# A nanobody against the sulfurtransferase-like protein YedF

The target was YedF, a bacterial sulfurtransferase-like protein of selenium metabolism, and the sequence used may represent a single domain.

Target sequence: MKRTLDATGLRCPLPVLETKKALREMHEGQLEVIVDNLTSLQNLEKMAKQLGLSYELQPGSEDRHSIVITVSGEVSEKAEPSAAGSTVVVLSSDQMGAGDPELGRLLMRSFIYALAELEEPPRKVLLYNSGVKLAVEGAETLADLCRLAERGVEILSCGTCLNFFNLADKLGVGSVTNMYEILASQLAAGRIVRP

The site combined the target's N-terminal strand with a neighboring helix rich in charged side chains.

Starting nanobody: QVQLVESVGGLVQPGDSLRLSCAASGPGAGLNPMAWFRQVPGKEREFVSHININGVKIYADSVEGRFTISRDSAKRTVYLQMNTLAPEDTAAYYCAAHDDGDYYIGEEKDVDSWGQGTLVTVSS

Co-folded model of the target and the binder:
């Protein structure tokens, strides 16, 4: 059987999580998944590879992308590491360290990629100041932050900062927070990592 | 258990559009997983579309691109917008619901509550 899942308008991690649920309910057939951003498409492709499923990317437009995933047996999901650790990562800038801005942005991209690859992910990622730019639509770092969120990591962006940069309607992952939660999360953390 | 009431269907010409609505009432109404099924006389009831509490929409291949399911949570109502109707779309259309808030409806066995059905006729 073939069915279409329309995930347009959904923010990560929902496109990946809901697609996994739909695939588990299928025993055989094809599921076409429609998303409205490239980040979600890339994450769906990674998910299909991780699950060992055949897939095909479909031609699309800038705001409409499609992947067809084939199920030929029950989809078994391996247990993913929980976000049970006490580590909190603080992204206070879109640049890692202080110095050359171009190098700083390159390093931050690499840091977030490495963070998403860790076997034991942090409990939370807190973003404020220019760091909120890392979690918006179009950011090169969005896909990796979405992978963290798919593993249960809370991705929290400062609302005041999003408003300052006119990005409040562009948040691509996680949820909006305030300074009280940002402070409280750090005080409760067993380990703080601030690149 | 929710109660479901479909809007009145109709008689339309090929190529026309028609919008069906399904109002839900009772305990838990408005946020339950909802779906549309249809039945051509003498055939089994078949899946048309599903919408869950998170806004995920699923379509049968036969209606993808032509039909759109949507929800107005404030009115506790689910809609089926049917565009580019063809004679093969002639059927009794049923609204369906599941009591569990995070469940996918894809087959009759997944349905806890049915509407009475409404007839849509596309003239040939």

Residues are numbered sequentially along each chain, without an antibody numbering scheme. All structures and changes in binding described here were predicted, and none was measured.

At the start, the binder's CDR2 paired through its backbone with target Thr4 and Asp6, while CDR3 lay against the helix at target Glu18, Lys21 and Glu25. Each candidate was made from the best design so far, the incumbent, and compared with it.

## The strand pairing and the helix face

The first candidate had aspartate in place of Tyr59, a CDR2 residue whose backbone hydrogen-bonded to that of target Thr4. It ranked lower than the starting design, which remained the incumbent. The variant could not be placed reliably on the target. Although the original bond used only backbone atoms, the tyrosine ring may have helped support the pairing.

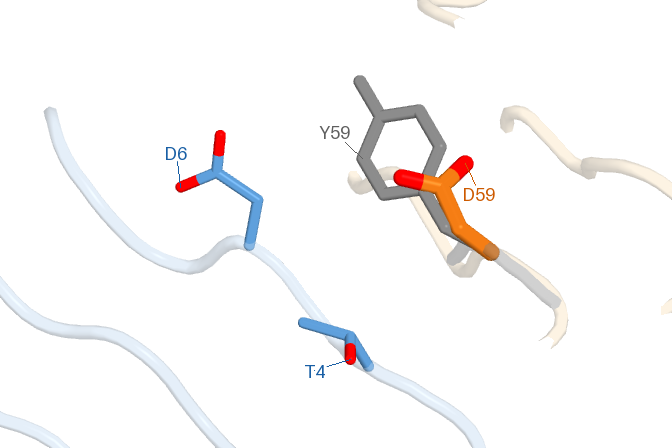
Aspartate in place of binder Tyr59, with the old side chain gray, the new one orange, and target Thr4 and Asp6 blue. Throughout, dashed lines are the polar contacts of just the one model drawn; the text counts only contacts that most of the models share.

Next came arginine in place of Tyr103 and leucine in place of Gly106, both in CDR3. The tyrosine had no lasting target contact, while the glycine backbone hydrogen-bonded to target Arg3. The pair was predicted to bind more tightly and became the incumbent. Arg103 formed a salt bridge with target Glu25, and Leu106 rested against that glutamate while keeping the backbone bond. Binder Asp102 lost its salt bridge with target Lys21 but left the vicinity of Glu18, and binder Asp110 came near Glu25. Charge pairing and added packing probably helped, though their shares could not be separated.

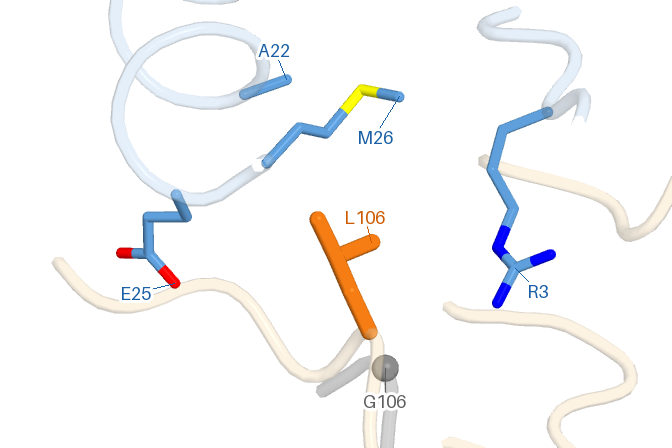
Leucine in place of binder Gly106, with target Arg3, Ala22, Glu25 and Met26.

## CDR1 and the surroundings of target Glu18

Aspartate in place of Asn54 was combined with leucine in place of Gly55. In CDR2, the asparagine had hydrogen-bonded to target Glu18, and the glycine had grazed target Asp6. By the model, this candidate was far less likely to bind, and it was dropped. No dependable arrangement of the complex emerged. A carboxylate facing Glu18 would plausibly be repelled, but the leucine may also have strained the turn.

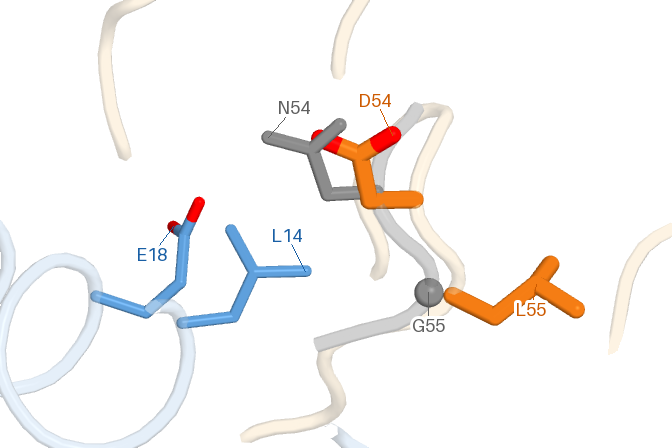
Aspartate in place of binder Asn54 and leucine in place of Gly55, with target Leu14 and Glu18.

In CDR1, tyrosine in place of Asn32 altered a residue with no consistent hold on the target. The candidate ranked lower and was set aside. Tyrosine found no steady partner either, so the contacts did not explain the loss.

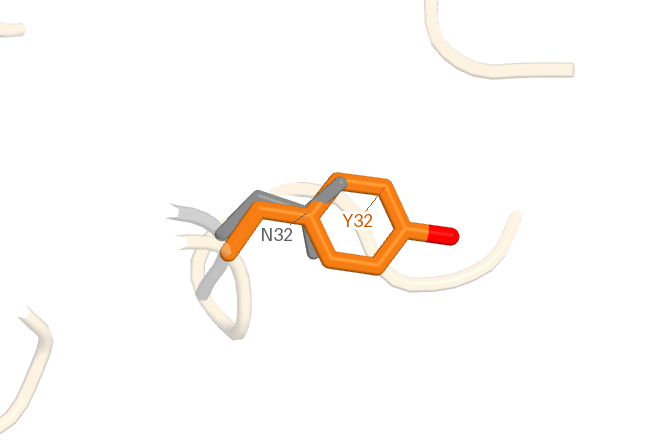
Tyrosine in place of binder Asn32, with no target residue near enough to show.

Another candidate carried valine in place of Asn52 and tyrosine in place of Asp102. Asn52 had hydrogen-bonded to target Glu18, while Asp102 only skimmed target Lys21 and Glu25. Together they were predicted to destabilize the complex greatly, and neither was kept. The binder's placement became uncertain. Valine cannot offer a side-chain hydrogen bond to Glu18, a likely cost, although the bulky tyrosine could have contributed.

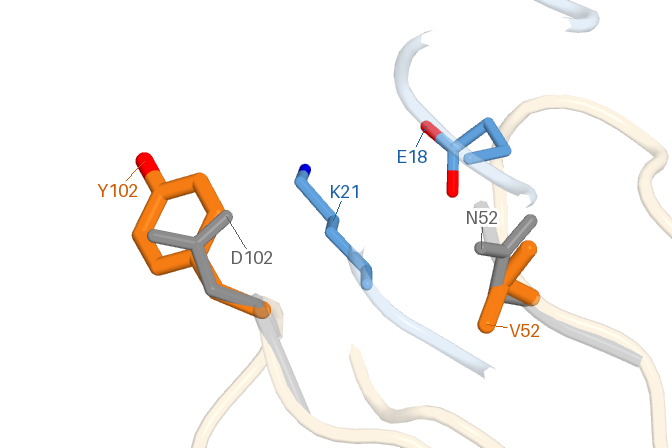
Valine in place of binder Asn52 and tyrosine in place of Asp102, laid onto the earlier pose beside target Glu18 and Lys21.

Isoleucine in place of Leu31 changed another CDR1 residue that lacked steady target contact. The ranking was essentially unchanged, and the incumbent stood. Isoleucine was equally uninvolved, as suited a conservative exchange outside the interface.

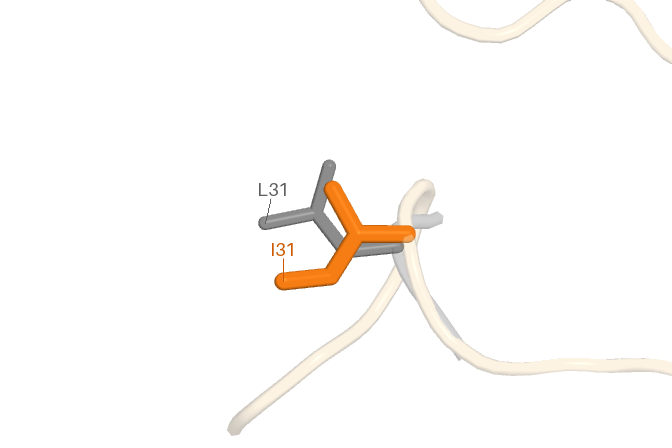
Isoleucine in place of binder Leu31, with no target residue within drawing range.

## The base of CDR3 and the CDR2 hairpin

Arginine in place of His98 lengthened a CDR3 side chain that had no regular partner on the target. This substitution was predicted to stabilize the complex and was carried forward. Arg98 made a salt bridge with target Glu25, probably because arginine reaches farther and is more reliably charged than histidine. Elsewhere, binder Asp61 traded a backbone hydrogen bond with target Lys2 for a salt bridge, and binder Glu107 met target Met1.

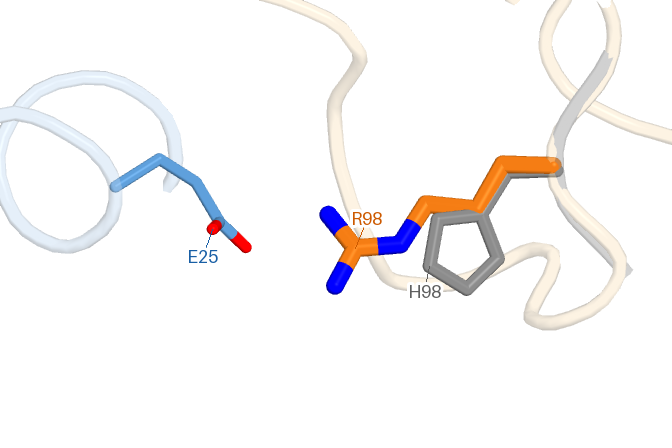
Arginine in place of binder His98 beside target Glu25, with the old binder laid onto the new pose.

Serine in place of Gly55 added a small side chain where the binder had brushed target Asp6 and Leu10. It ranked about level with the incumbent and was not adopted. Serine made no persistent contact, suggesting that its hydroxyl had little to gain there.

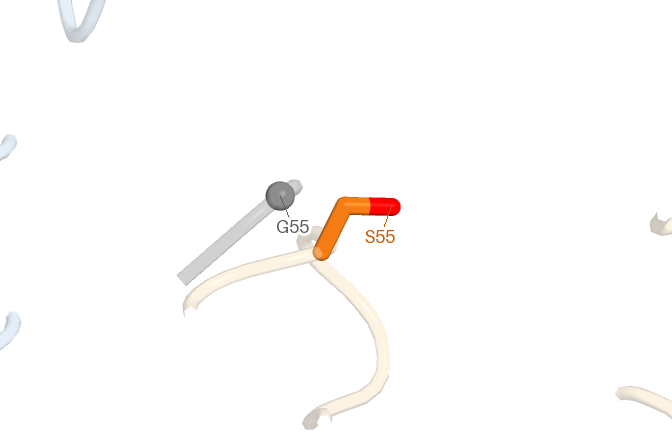
Serine in place of binder Gly55, with no target residue close enough to appear.

The following candidate put lysine in place of Val56, which had nestled against target Leu5 and Glu18. Predicted binding was much weaker, so valine stayed. The model found no convincing position for this variant. Despite the nearby glutamate, the spot probably required a compact nonpolar group against Leu5 and could not house a long, charged one.

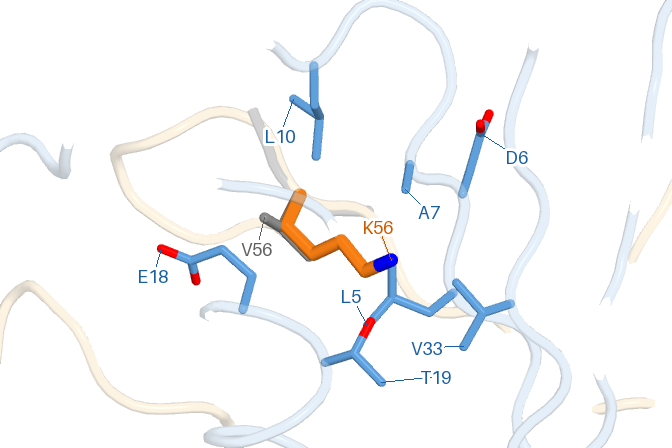
Lysine in place of binder Val56, laid onto the earlier pose among target residues including Leu5, Asp6 and Glu18.

Leucine in place of Tyr59 came with tyrosine in place of Asp110. Tyr59 had paired with the backbone of target Thr4, and Asp110 had sat near the like charge of target Glu25. The candidate ranked far lower and was discarded. Leu59 preserved the backbone bond, and Tyr110 scarcely reached Glu25. Among other shifts, binder Leu106 lost its packing against Glu25. Either losing the ring at 59 or crowding CDR3 could have outweighed any relief of repulsion.

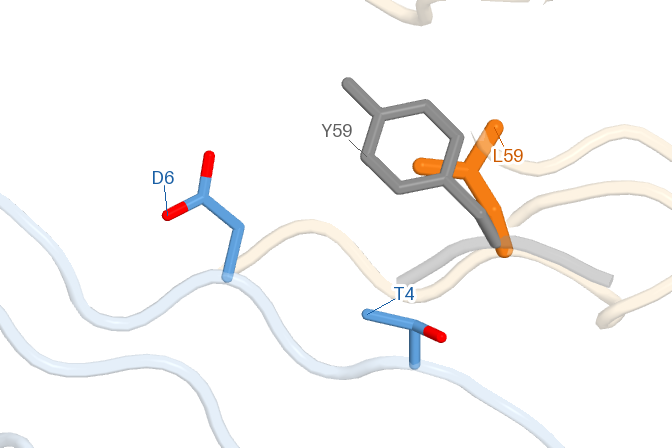
Leucine in place of binder Tyr59, with target Thr4 and Asp6.

Tryptophan in place of Ile53 enlarged a CDR2 residue that had leaned on target Val176. The model rated it less likely to bind, and the incumbent was retained. Tryptophan held no steady contact, perhaps because its ring could not fit where isoleucine had.

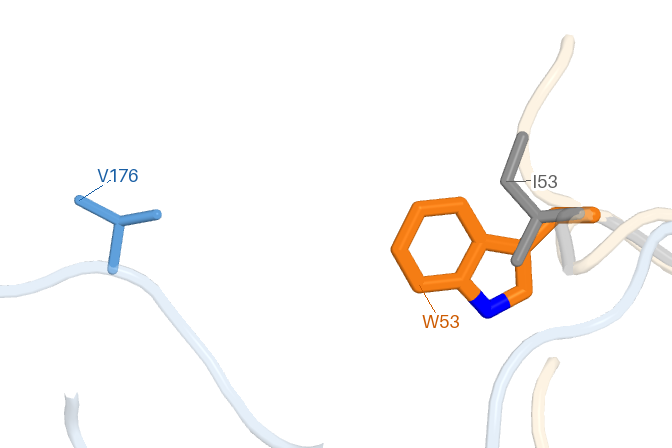
Tryptophan in place of binder Ile53, with target Val176.

Threonine in place of Tyr59 was paired with phenylalanine in place of Arg103. The old residues had supplied the backbone bond to target Thr4 and a salt bridge to target Glu25, respectively. This candidate was predicted to bind more weakly and was not kept. The backbone bond survived, but Phe103 only grazed target Arg24 and Glu25, and binder Tyr104 lost its packing against Glu25. The missing charge pair was a plausible cause, though threonine may have added to the loss.

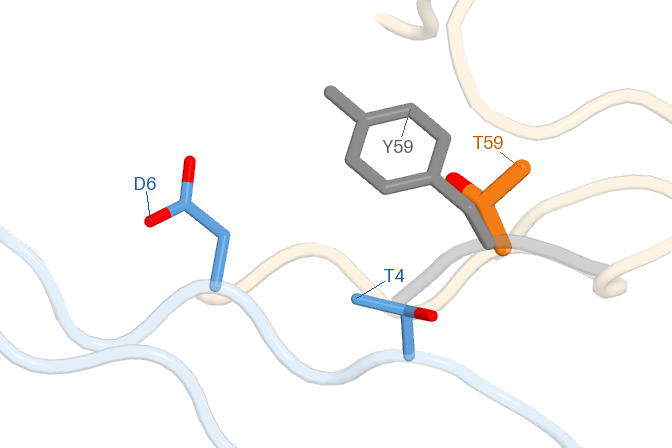
Threonine in place of binder Tyr59, with target Thr4 and Asp6.

Tryptophan in place of Asn54 changed a residue that had hydrogen-bonded to target Glu18 and lain against target Leu14, Ser175 and Val176. It ranked lower, leaving asparagine in the incumbent. Tryptophan made only glancing contact with target Glu18 and Lys21. Together with the earlier aspartate candidate, this suggested a preference for a small, neutral hydrogen-bond donor.

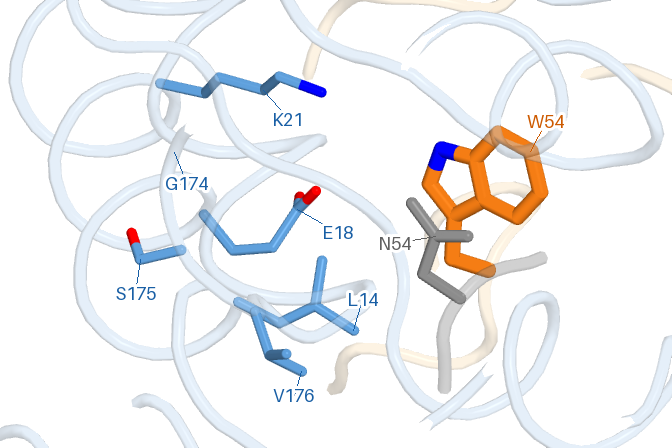
Tryptophan in place of binder Asn54, with target residues including Leu14, Glu18, Lys21 and Val176.

## The strand contact and the charged rim

Valine in place of Ile58 shortened a CDR2 side chain that had rested on target Arg3 and Leu5. The candidate ranked higher and became the incumbent. Valine kept those contacts, while binder Tyr104 shifted its packing from target Glu25 to Leu5, and binder Leu106 reached target Met26. The smaller residue may have let CDR3 settle more comfortably.

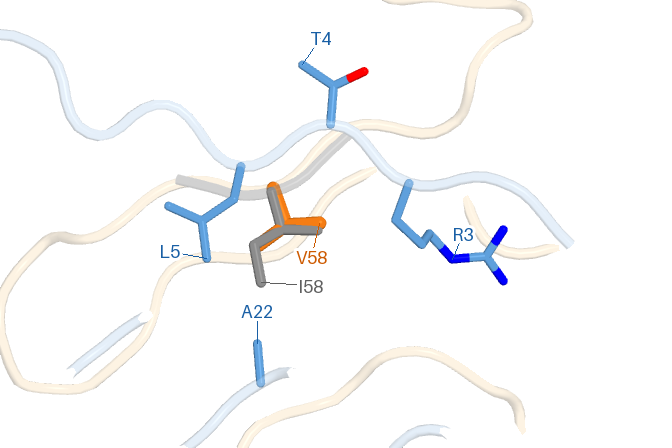
Valine in place of binder Ile58, with target Arg3, Thr4, Leu5 and Ala22.

Lysine in place of Ile53 arrived with proline in place of Gly101. In this incumbent, neither old residue touched the target consistently. By the model, the candidate was more likely to bind, and both substitutions were carried forward. Lys53 formed a salt bridge with target Glu181, Pro101 had no steady contact, and binder Tyr104 returned from target Leu5 to Glu25. Lysine offered a charge partner that tryptophan at 53 could not, but proline may also have helped by stiffening CDR3.

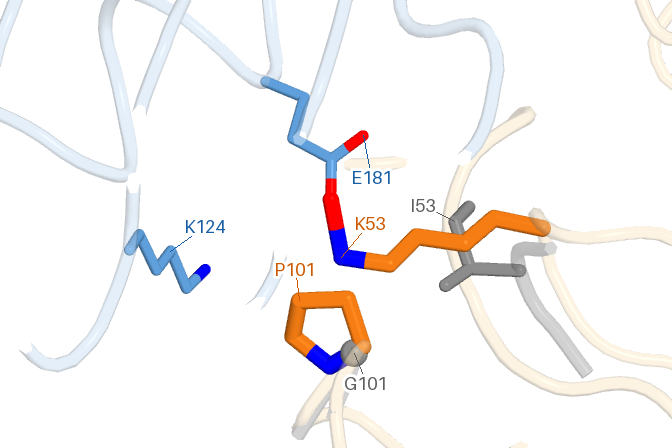
Lysine in place of binder Ile53 and proline in place of Gly101, with target Lys124 and Glu181 and the old binder laid onto the new pose.

Phenylalanine in place of Tyr59 was tried with asparagine in place of Arg103. Tyr59 had its backbone bond to target Thr4, while Arg103 bridged to target Glu25 near the like charge of target Arg24. The pair was predicted to destabilize the complex and was rejected. Phe59 kept the backbone bond, and Asn103 hydrogen-bonded to Arg24. That bond may have been a poor exchange for the salt bridge, although the loss of the tyrosine hydroxyl was not tested alone.

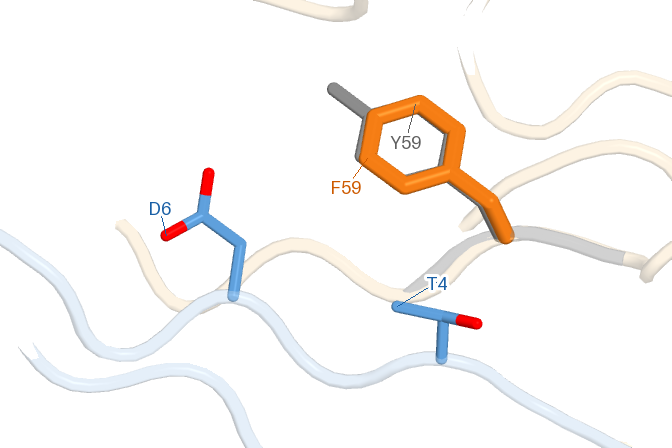
Phenylalanine in place of binder Tyr59, with target Thr4 and Asp6.

Histidine in place of Asn52 accompanied leucine in place of Asp110. The asparagine had hydrogen-bonded to target Glu18, and the aspartate had lain near target Glu25. The candidate ranked lower, and the incumbent held. Each new side chain made only faint contact with its glutamate. Binder Asp61 and Asp102 lost their salt bridges to target Lys2 and Lys21, although binder Glu107 gained a hydrogen bond to the backbone of target His27. As with valine at 52, losing the Glu18 bond was a plausible cost, but it was never isolated.

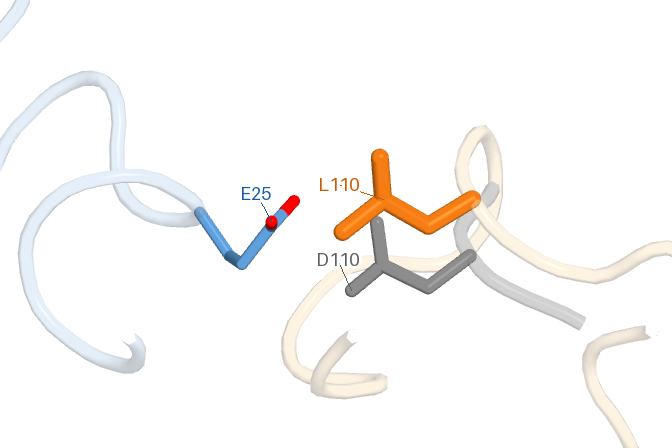
Leucine in place of binder Asp110, with target Glu25.

## The interface as a whole

The best design was the candidate that introduced Lys53 and Pro101, having inherited Val58, Arg98, Arg103 and Leu106. It ranked far higher than the starting nanobody, and its interface was predicted with confidence.

Final nanobody: QVQLVESVGGLVQPGDSLRLSCAASGPGAGLNPMAWFRQVPGKEREFVSHINKNGVKVYADSVEGRFTISRDSAKRTVYLQMNTLAPEDTAAYYCAARDDPDRYILEEKDVDSWGQGTLVTVSS

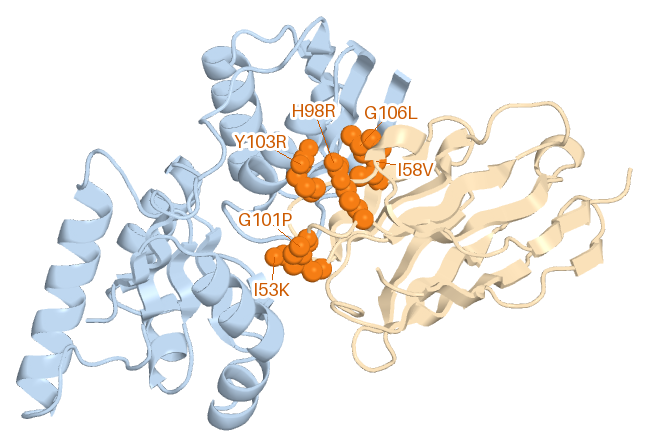
The final complex, with the target pale blue, the binder pale orange, and side chains that differ from the start as orange spheres.

Along the target's strand, the predictions favored backbone pairing of binder Lys57 and Tyr59 with target Asp6 and Thr4, supported by compact nonpolar residues at binder positions 56 and 58 against target Leu5. Tyrosine remained the safest choice at 59, although only aspartate was tested there alone.

On the helix, they favored neutral hydrogen-bond donors around target Glu18, supplied by binder Asn52, Asn54 and Tyr104. Target Glu25 was best served by positive charge, most clearly from binder Arg98 and probably from Arg103, with Leu106 packed alongside. At the rim, binder Lys53 appeared to suit target Glu181.

The predictions argued against lysine at binder position 56, tryptophan at 53 or 54, and tyrosine at 32. They also disfavored every combination that removed binder Asn52, Arg103 or Asp110, even though the latter two lay near like charges on the target.